# An antibody against a LuxR-type helix-turn-helix domain

The surface covered by this antibody Fv is made of short helices and their adjoining loops, with charged side chains lying among hydrophobic ones. It belongs to an HTH luxR-type domain-containing protein from a Bacillota bacterium. All structures here are computed, as is every verdict on binding; nothing is measured.

Target: MAQLPSPHRPNLLDQLSPREREILPLVAQGKDNREIGSILFISEKTAKNYVTSIRKKLGLKNRTQIALFALKEGIINLDDTID

Starting binder: VH: EVKLEESGGGLVQPGGSMKLSCAASGFTFSNNNMDWVRQSPEKGLEWVAEITSPALGGAIHYAESVKGRFTVSRDDSKSSVYLQMNSLRAEDTGIYYCSGADYEYWGQGTLVTVSA VL: QVVLTQSPGIMSASPGEKVTITCSASSSVGFFYWFQQKPGTSPKLWIYSTSNLASGVPARFRGSGSGTSYSLTISRMEAEDAATYYCQQDGPNSITFGGGTKLEIK

Co-folded model of the target and the binder:
Amino acid sequence: MAQLPSPHRPNLLDQLSPREREILPLVAQGKDNREIGSILFISEKTAKNYVTSIRKKLGLKNRTQIALFALKEGIINLDDTID
Amino acid sequence: EVKLEESGGGLVQPGGSMKLSCAASGFTFSNNNMDWVRQSPEKGLEWVAEITSPALGGAIHYAESVKGRFTVSRDDSKSSVYLQMNSLRAEDTGIYYCSGADYEYWGQGTLVTVSA
Amino acid sequence: QVVLTQSPGIMSASPGEKVTITCSASSSVGFFYWFQQKPGTSPKLWIYSTSNLASGVPARFRGSGSGTSYSLTISRMEAEDAATYYCQQDGPNSITFGGGTKLEIK
Repeated sequence: MAQLPSPHRPNLLDQLSPREREILPLVAQGKDNREIGSILFISEKTAKNYVTSIRKKLGLKNRTQIALFALKEGIINLDDTID
Repeated sequence: EVKLEESGGGLVQPGGSMKLSCAASGFTFSNNNMDWVRQSPEKGLEWVAEITSPALGGAIHYAESVKGRFTVSRDDSKSSVYLQMNSLRAEDTGIYYCSGADYEYWGQGTLVTVSA
Repeated sequence: QVVLTQSPGIMSASPGEKVTITCSASSSVGFFYWFQQKPGTSPKLWIYSTSNLASGVPARFRGSGSGTSYSLTISRMEAEDAATYYCQQDGPNSITFGGGTKLEIK
């Protein structure tokens, strides 16, 4: 732990469950709910519900803000969001 | 500090019923899924049931071995989850754990013994 | 339903030894976790999302894997690492645990 690329707000990320922490970077990379469901072997509806839970826990309005939050927190980088 | 405390275990005869409770504190209970997991020497850890948060649709799922006999429920105003167990069998014997927030938090467990 | 088979069932390691515990799935899995349990205590989340250490887990632990093959590695065994380790998967219509690996200190 030499240094961090940006400060984290410990309470915001700590509010996410382990499943939500796994889903967050997929949303930030631009995966849709069907793609998330395929990757994690859950239904599209279940993926949608987790994205909603993430958005509510983080106090964010939409998926775009989830992606911006993940970039800001260093969870992903710009190379991960475009392919 | 997160705490989960199970209660309601004990000795019961085969075919009997029992209701377990789990009281939670230290996290936002209403935003999180809650699970029951049991443990026995013979089968190790065995998932029993999950009830999702209201925001996730309140979906309920059961292990095939308990389906039709067990009912999970939650009361978000009391930060509590419950497991109603009916038609109990010897193979239901074990320590029953309440687990929360997708297995991040665990209680200490309550022992259920189903014996003639 | 996905069956998780852990190997070995029991093993011993001396302090400083590298330890590897494996978990094989009968089919591909979605969420994949490891739990640690010490005698007389409840399970603790140890590794989530295949490779991420839970809070407070020592850096000597590592998780890896994909598809049907997963492992937990301890780079240098410590006495406090003696415990039973369980893998878990969360897939369509089932949540299952492995049978556990009991890790003892020599």

H: and L: mark the binder's heavy and light chains, each numbered sequentially, and residues without a prefix are the target's. Each design is compared with the parent sequence, the best so far.

## CDR-H3 and neighboring loops

Q: H:E104 rests against P18 and forms a salt bridge with R21. What does H:E104W do?

A: Predicted affinity hardly moves, so the parent sequence stays. Tryptophan packs against both residues, perhaps making up for the lost charge pair.

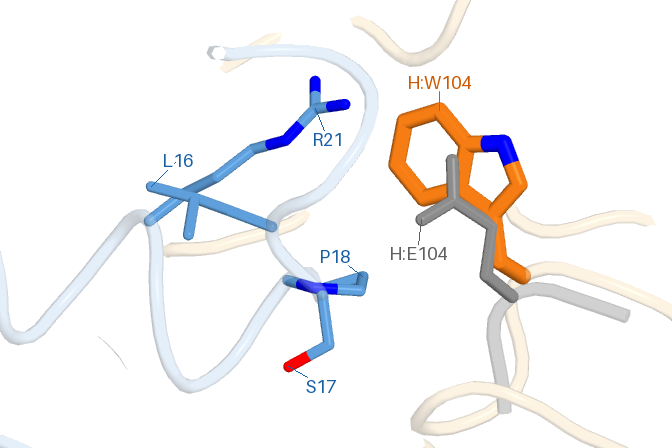
H:E104W near S17, P18 and R21, with the old side chain gray, the new one orange and target residues blue. Throughout, dashed lines are the polar contacts of just the one model drawn; only those that persist from model to model count as bonds in the text.

Q: H:Y103 grazes R19, and L:G91 grazes F41. How does H:Y103I/L:G91A fare?

A: It scores level with the parent sequence and is set aside. Isoleucine makes no steady contact and alanine only brushes R19, so little seems to be gained or lost.

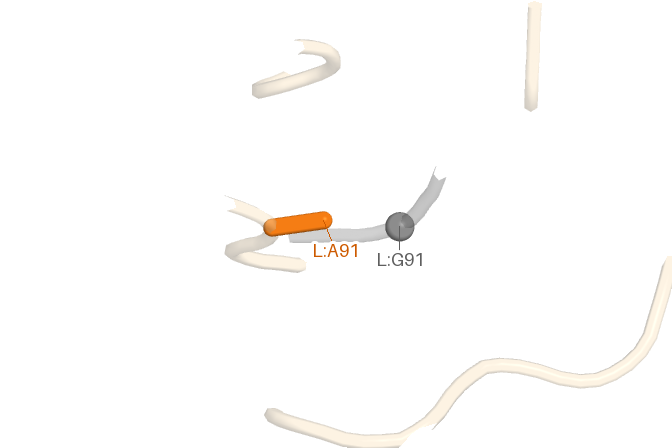
L:G91A, with the old binder laid onto the new pose and no target residue close enough to draw.

Q: H:A101 skims S17 and P18, while L:F31 lies against R19, E22, I23 and L40. What follows from H:A101L/L:F31M?

A: The design scores far below the parent sequence, with no reliable binding pose. Methionine may be a poor substitute for a flat ring, or leucine may crowd the interface.

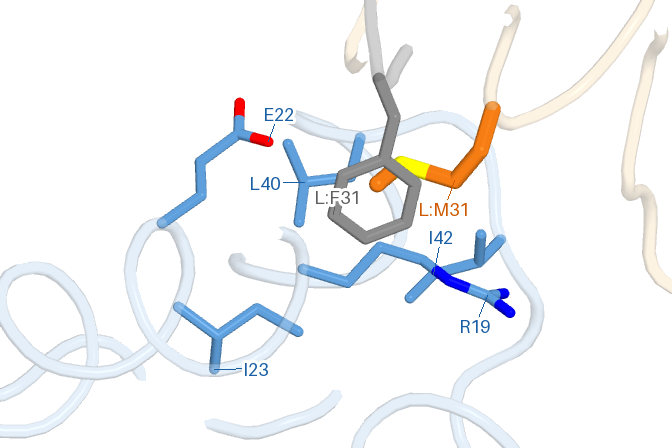
L:F31M beside R19, E22, I23 and L40.

Q: L:G30, next to L:F31, lightly touches E22, L40 and F41. What about L:G30S/L:F31L?

A: A large drop in affinity is predicted, and the binder cannot be placed with confidence. Losing the ring, the glycine's backbone freedom, or both could explain it.

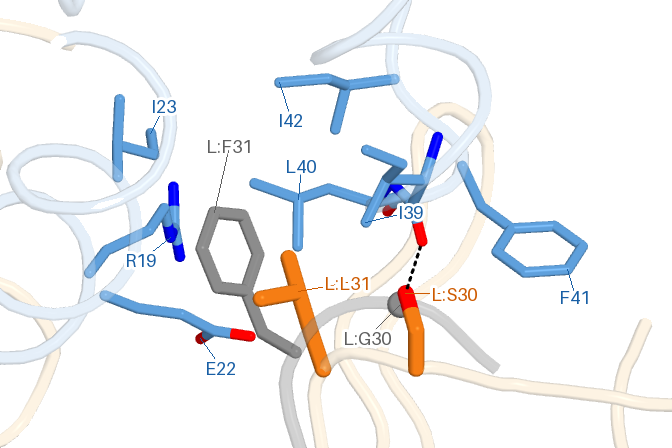
L:G30S/L:F31L near R19, E22, I23, L40 and F41.

Q: H:D102 hydrogen-bonds to S17 and pairs with the charge of R19; L:V29 just reaches F41. How does H:D102I/L:V29F compare?

A: It falls far below the parent sequence and yields no trustworthy pose. Isoleucine can make neither polar interaction, though the bulky phenylalanine may also contribute.

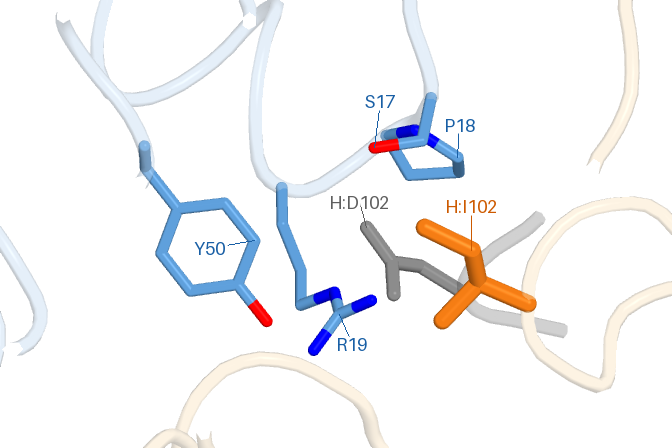
H:D102I near S17, P18, R19 and Y50.

Q: H:N33 hydrogen-bonds to Y50, and L:G30 sits lightly against E22, L40 and F41. What does H:N33I/L:G30S bring?

A: The pair is expected to reduce affinity sharply, again leaving the pose uncertain. Isoleucine cannot keep the hydrogen bond, but serine at L:30 is also a suspect.

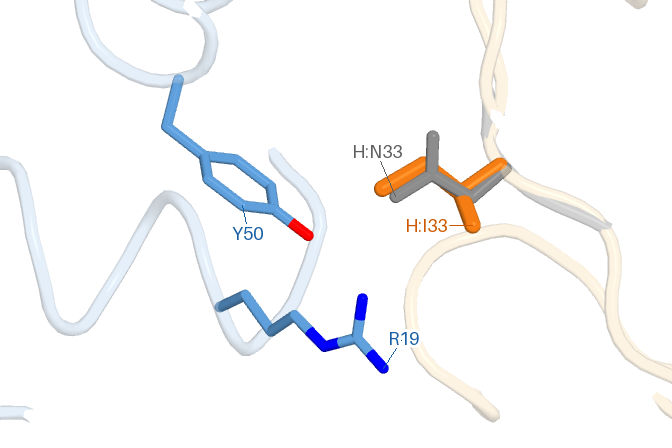
H:N33I near R19 and Y50, with the variant laid onto the earlier design's pose.

## CDR-L1 and the stretch from S38 to I42

Q: L:S28 leans on F41, while L:N52 has no steady contact. What is the effect of L:S28R/L:N52K?

A: This design is expected to enhance affinity and becomes the parent sequence. Arginine keeps the F41 contact and reaches the backbone of S38 with a hydrogen bond. That is the likelier source of the gain, since lysine stays clear of the target, but neither edit is tested alone.

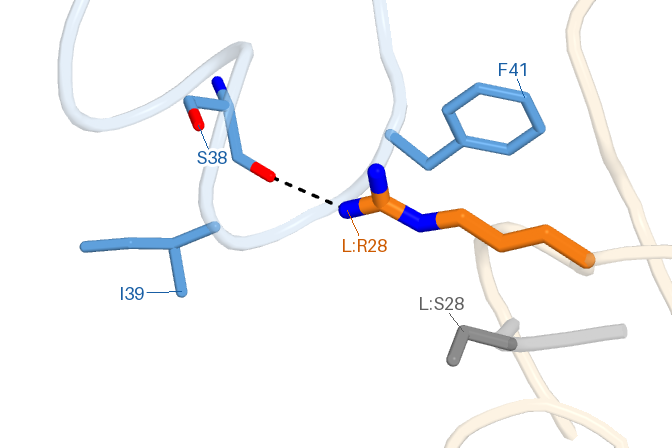
L:S28R beside S38, I39 and F41.

Q: L:G30 now grazes L40 and F41, and L:F31 meets R19, E22 and I42. How does L:G30N/L:F31L do?

A: It scores far below the parent sequence, without a dependable pose. As with serine, the glycine and the ring go together, so their effects cannot be separated.

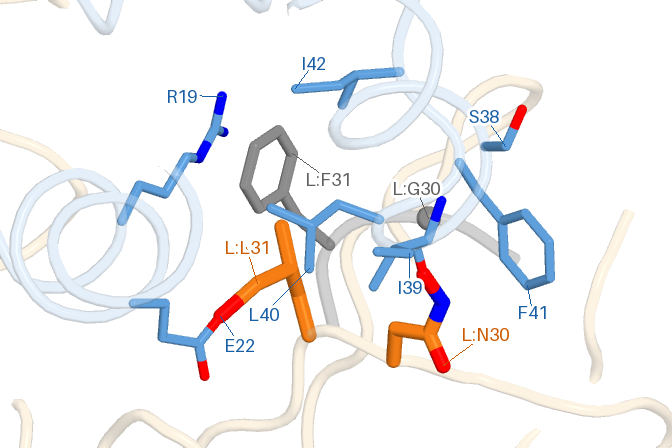
L:G30N/L:F31L near R19, E22, L40, F41 and I42.

Q: H:Y105 makes glancing contact with D14, as L:G30 does with L40 and F41. What happens with H:Y105H/L:G30T?

A: Expected affinity falls. Histidine makes no steady contact, while threonine packs against L40 and hydrogen-bonds to its backbone. However, the bonds from L:R28 to S38 and from L:S49 to E22 disappear, suggesting that a side chain at L:30 unsettles its surroundings.

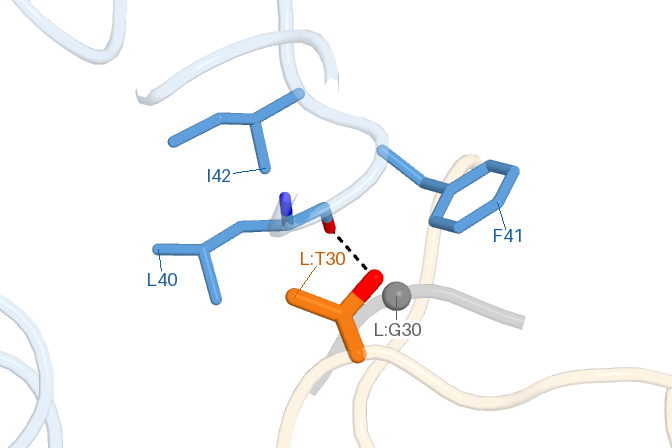
L:G30T beside L40, F41 and I42.

## CDR-H2 and the helix from N49 to K57

Q: H:A55 sits against S53. What does H:A55V change?

A: The edit scores above the parent sequence and is carried forward. Valine touches T52 as well as S53, so its branched side chain probably covers the helix surface more fully.

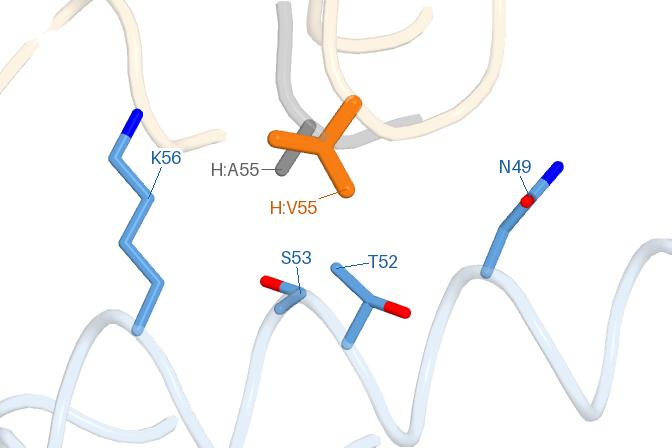
H:A55V near N49, T52, S53 and K56.

Q: H:L56 packs against N49 and Y50, and H:E104 still contacts P18 and R21. How does H:L56T/H:E104W fare?

A: It is expected to enhance affinity, and both edits join the parent sequence. Threonine keeps only the N49 contact, tryptophan covers S17, P18 and R21, and H:V55 shifts to K56. The salt bridge between H:E50 and R19 is lost. Since H:E104W alone was neutral in the starting design, the gain may come from the smaller, polar threonine or from the combination.

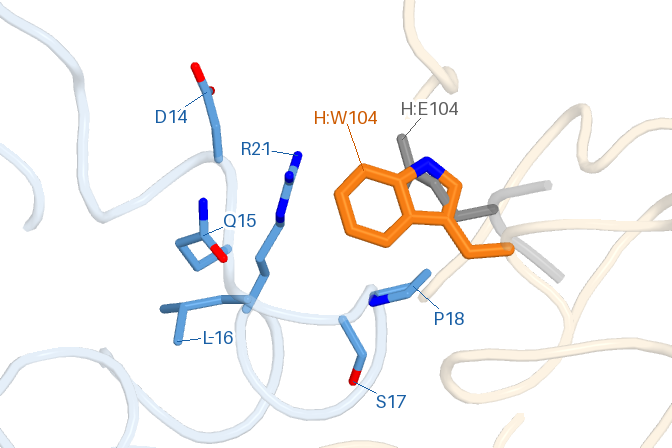
H:E104W near S17, P18 and R21.

## Around R19, E22 and the edges of the site

Q: L:S49 hydrogen-bonds to E22, and L:G91 brushes F41. What results from L:S49V/L:G91T?

A: Predicted affinity drops steeply. Valine still touches E22 but has no hydroxyl to offer its carboxylate, a plausible cost. Threonine makes no steady contact and may also fit poorly, although the smaller alanine was tolerated at L:91.

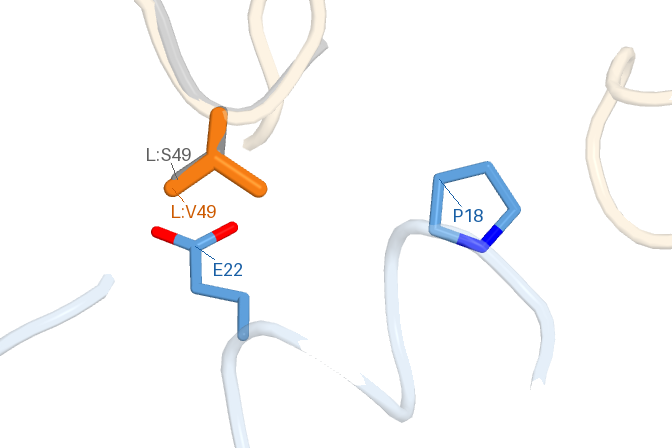
L:S49V beside P18 and E22.

Q: L:R28 touches F41 and bonds to the S38 backbone, while L:D90 forms a salt bridge with R19. What about L:R28S/L:D90Y?

A: The design lands far below the parent sequence. Serine retains only F41, and tyrosine packs against R19, I42 and T46. The extra packing apparently cannot repay the lost hydrogen bond and salt bridge, even though H:E50 pairs with R19 again.

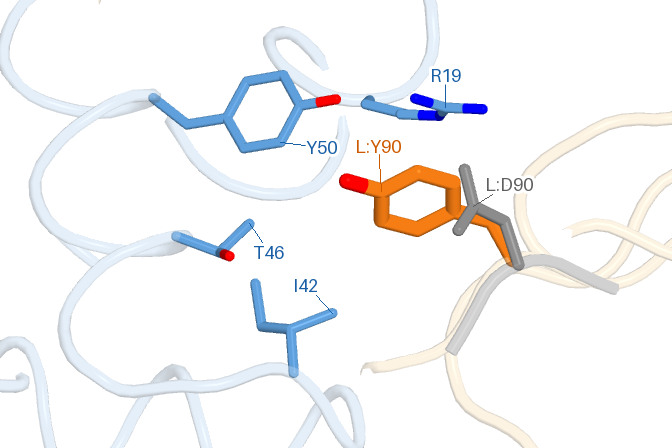
L:D90Y near R19, I42, T46 and Y50.

Q: H:G57 has no steady contact, and H:Y103 now rests on R19. How does H:G57D/H:Y103F compare?

A: It is expected to preserve affinity, and the parent sequence stays. Aspartate gains a salt bridge with K45 and a hydrogen bond to N49, while phenylalanine keeps the R19 contact. H:N33 loses its bond to Y50, which may offset the gains.

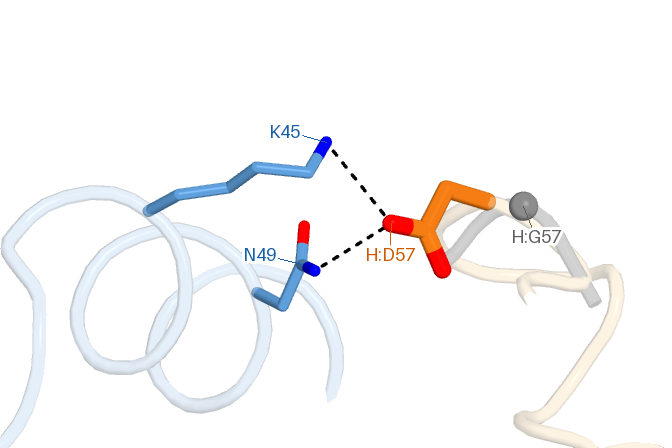
H:G57D beside K45 and N49.

Q: L:V29 and L:G30 both skim L40 and F41. What does L:V29Y/L:G30F do?

A: A large reduction in affinity is expected. Phenylalanine packs against I39, L40 and F41, tyrosine only grazes F41, and H:D102 loses hold of Y50. Two large rings may distort the loop or shift the binder.

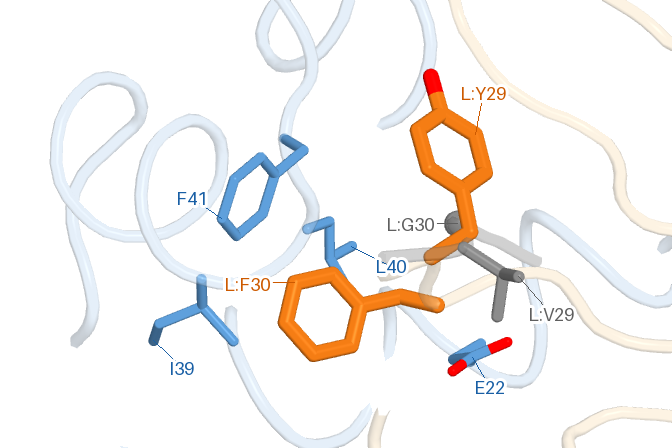
L:V29Y/L:G30F near E22, I39, L40 and F41, with the old binder laid onto the new pose.

Q: L:F31 now contacts R19, E22, I23, I42 and Y50, and L:P92 lies on F41. What follows from L:F31R/L:P92G?

A: It scores far below the parent sequence, and no convincing pose emerges. Arginine would put positive charge beside R19 in a partly hydrophobic site, and glycine may loosen CDR-L3.

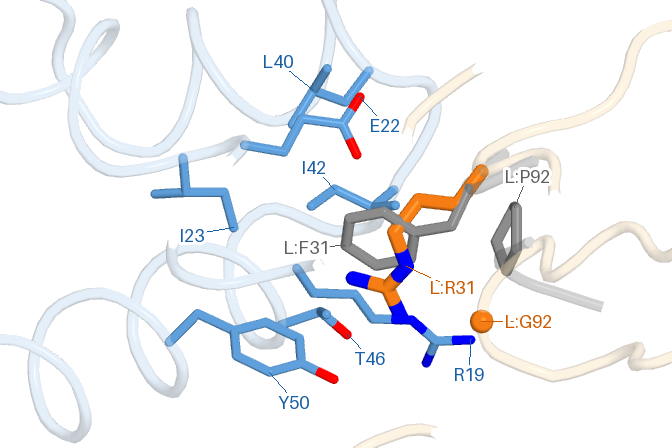
L:F31R/L:P92G near R19, E22, I23, I42 and Y50, with the variant laid onto the earlier design's pose.

Q: H:T56 touches N49, and L:R28 engages S38 and F41. How does H:T56N/L:R28M fare?

A: This pair is expected to reduce affinity. Asparagine contacts Y50 instead of N49, and methionine keeps F41 but cannot make the S38 hydrogen bond. Either change could be responsible.

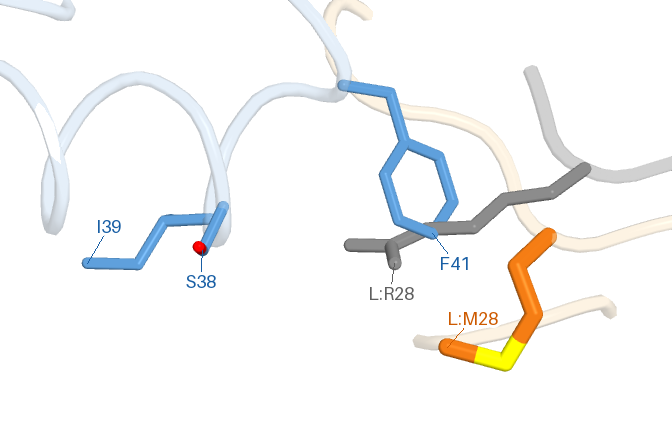
L:R28M beside S38, I39 and F41.

## What the target wants

The best design carries H:A55V/H:L56T/H:E104W/L:S28R/L:N52K. It scores far above the start, and its interface is predicted with confidence.

Final binder: VH: EVKLEESGGGLVQPGGSMKLSCAASGFTFSNNNMDWVRQSPEKGLEWVAEITSPVTGGAIHYAESVKGRFTVSRDDSKSSVYLQMNSLRAEDTGIYYCSGADYWYWGQGTLVTVSA VL: QVVLTQSPGIMSASPGEKVTITCSASSRVGFFYWFQQKPGTSPKLWIYSTSKLASGVPARFRGSGSGTSYSLTISRMEAEDAATYYCQQDGPNSITFGGGTKLEIK

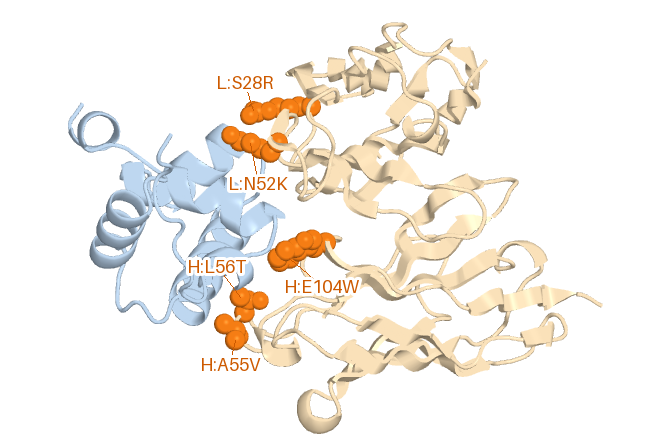
The final complex, with the target pale blue, the binder pale orange and side chains that differ from the start as orange spheres.

The predictions favor acidic side chains at H:102 and L:90 around R19, with phenylalanine at L:31 spanning R19, E22, I23, I42 and Y50. They favor hydrogen-bonding partners too: serine at L:49 for E22, asparagine at H:33 for Y50, and arginine at L:28 for the S38 backbone. Along the N49 to K57 helix, the compact, branched H:V55 and H:T56 do well. Over P18 and R21, H:104 accepts glutamate or tryptophan, and H:103 also appears tolerant.

The predictions argue against replacing L:F31 or L:G30, adding bulk at L:29, or trading the polar contacts at R19 and E22 for hydrophobic packing. These warnings all rest on paired edits, so each position's share remains an inference.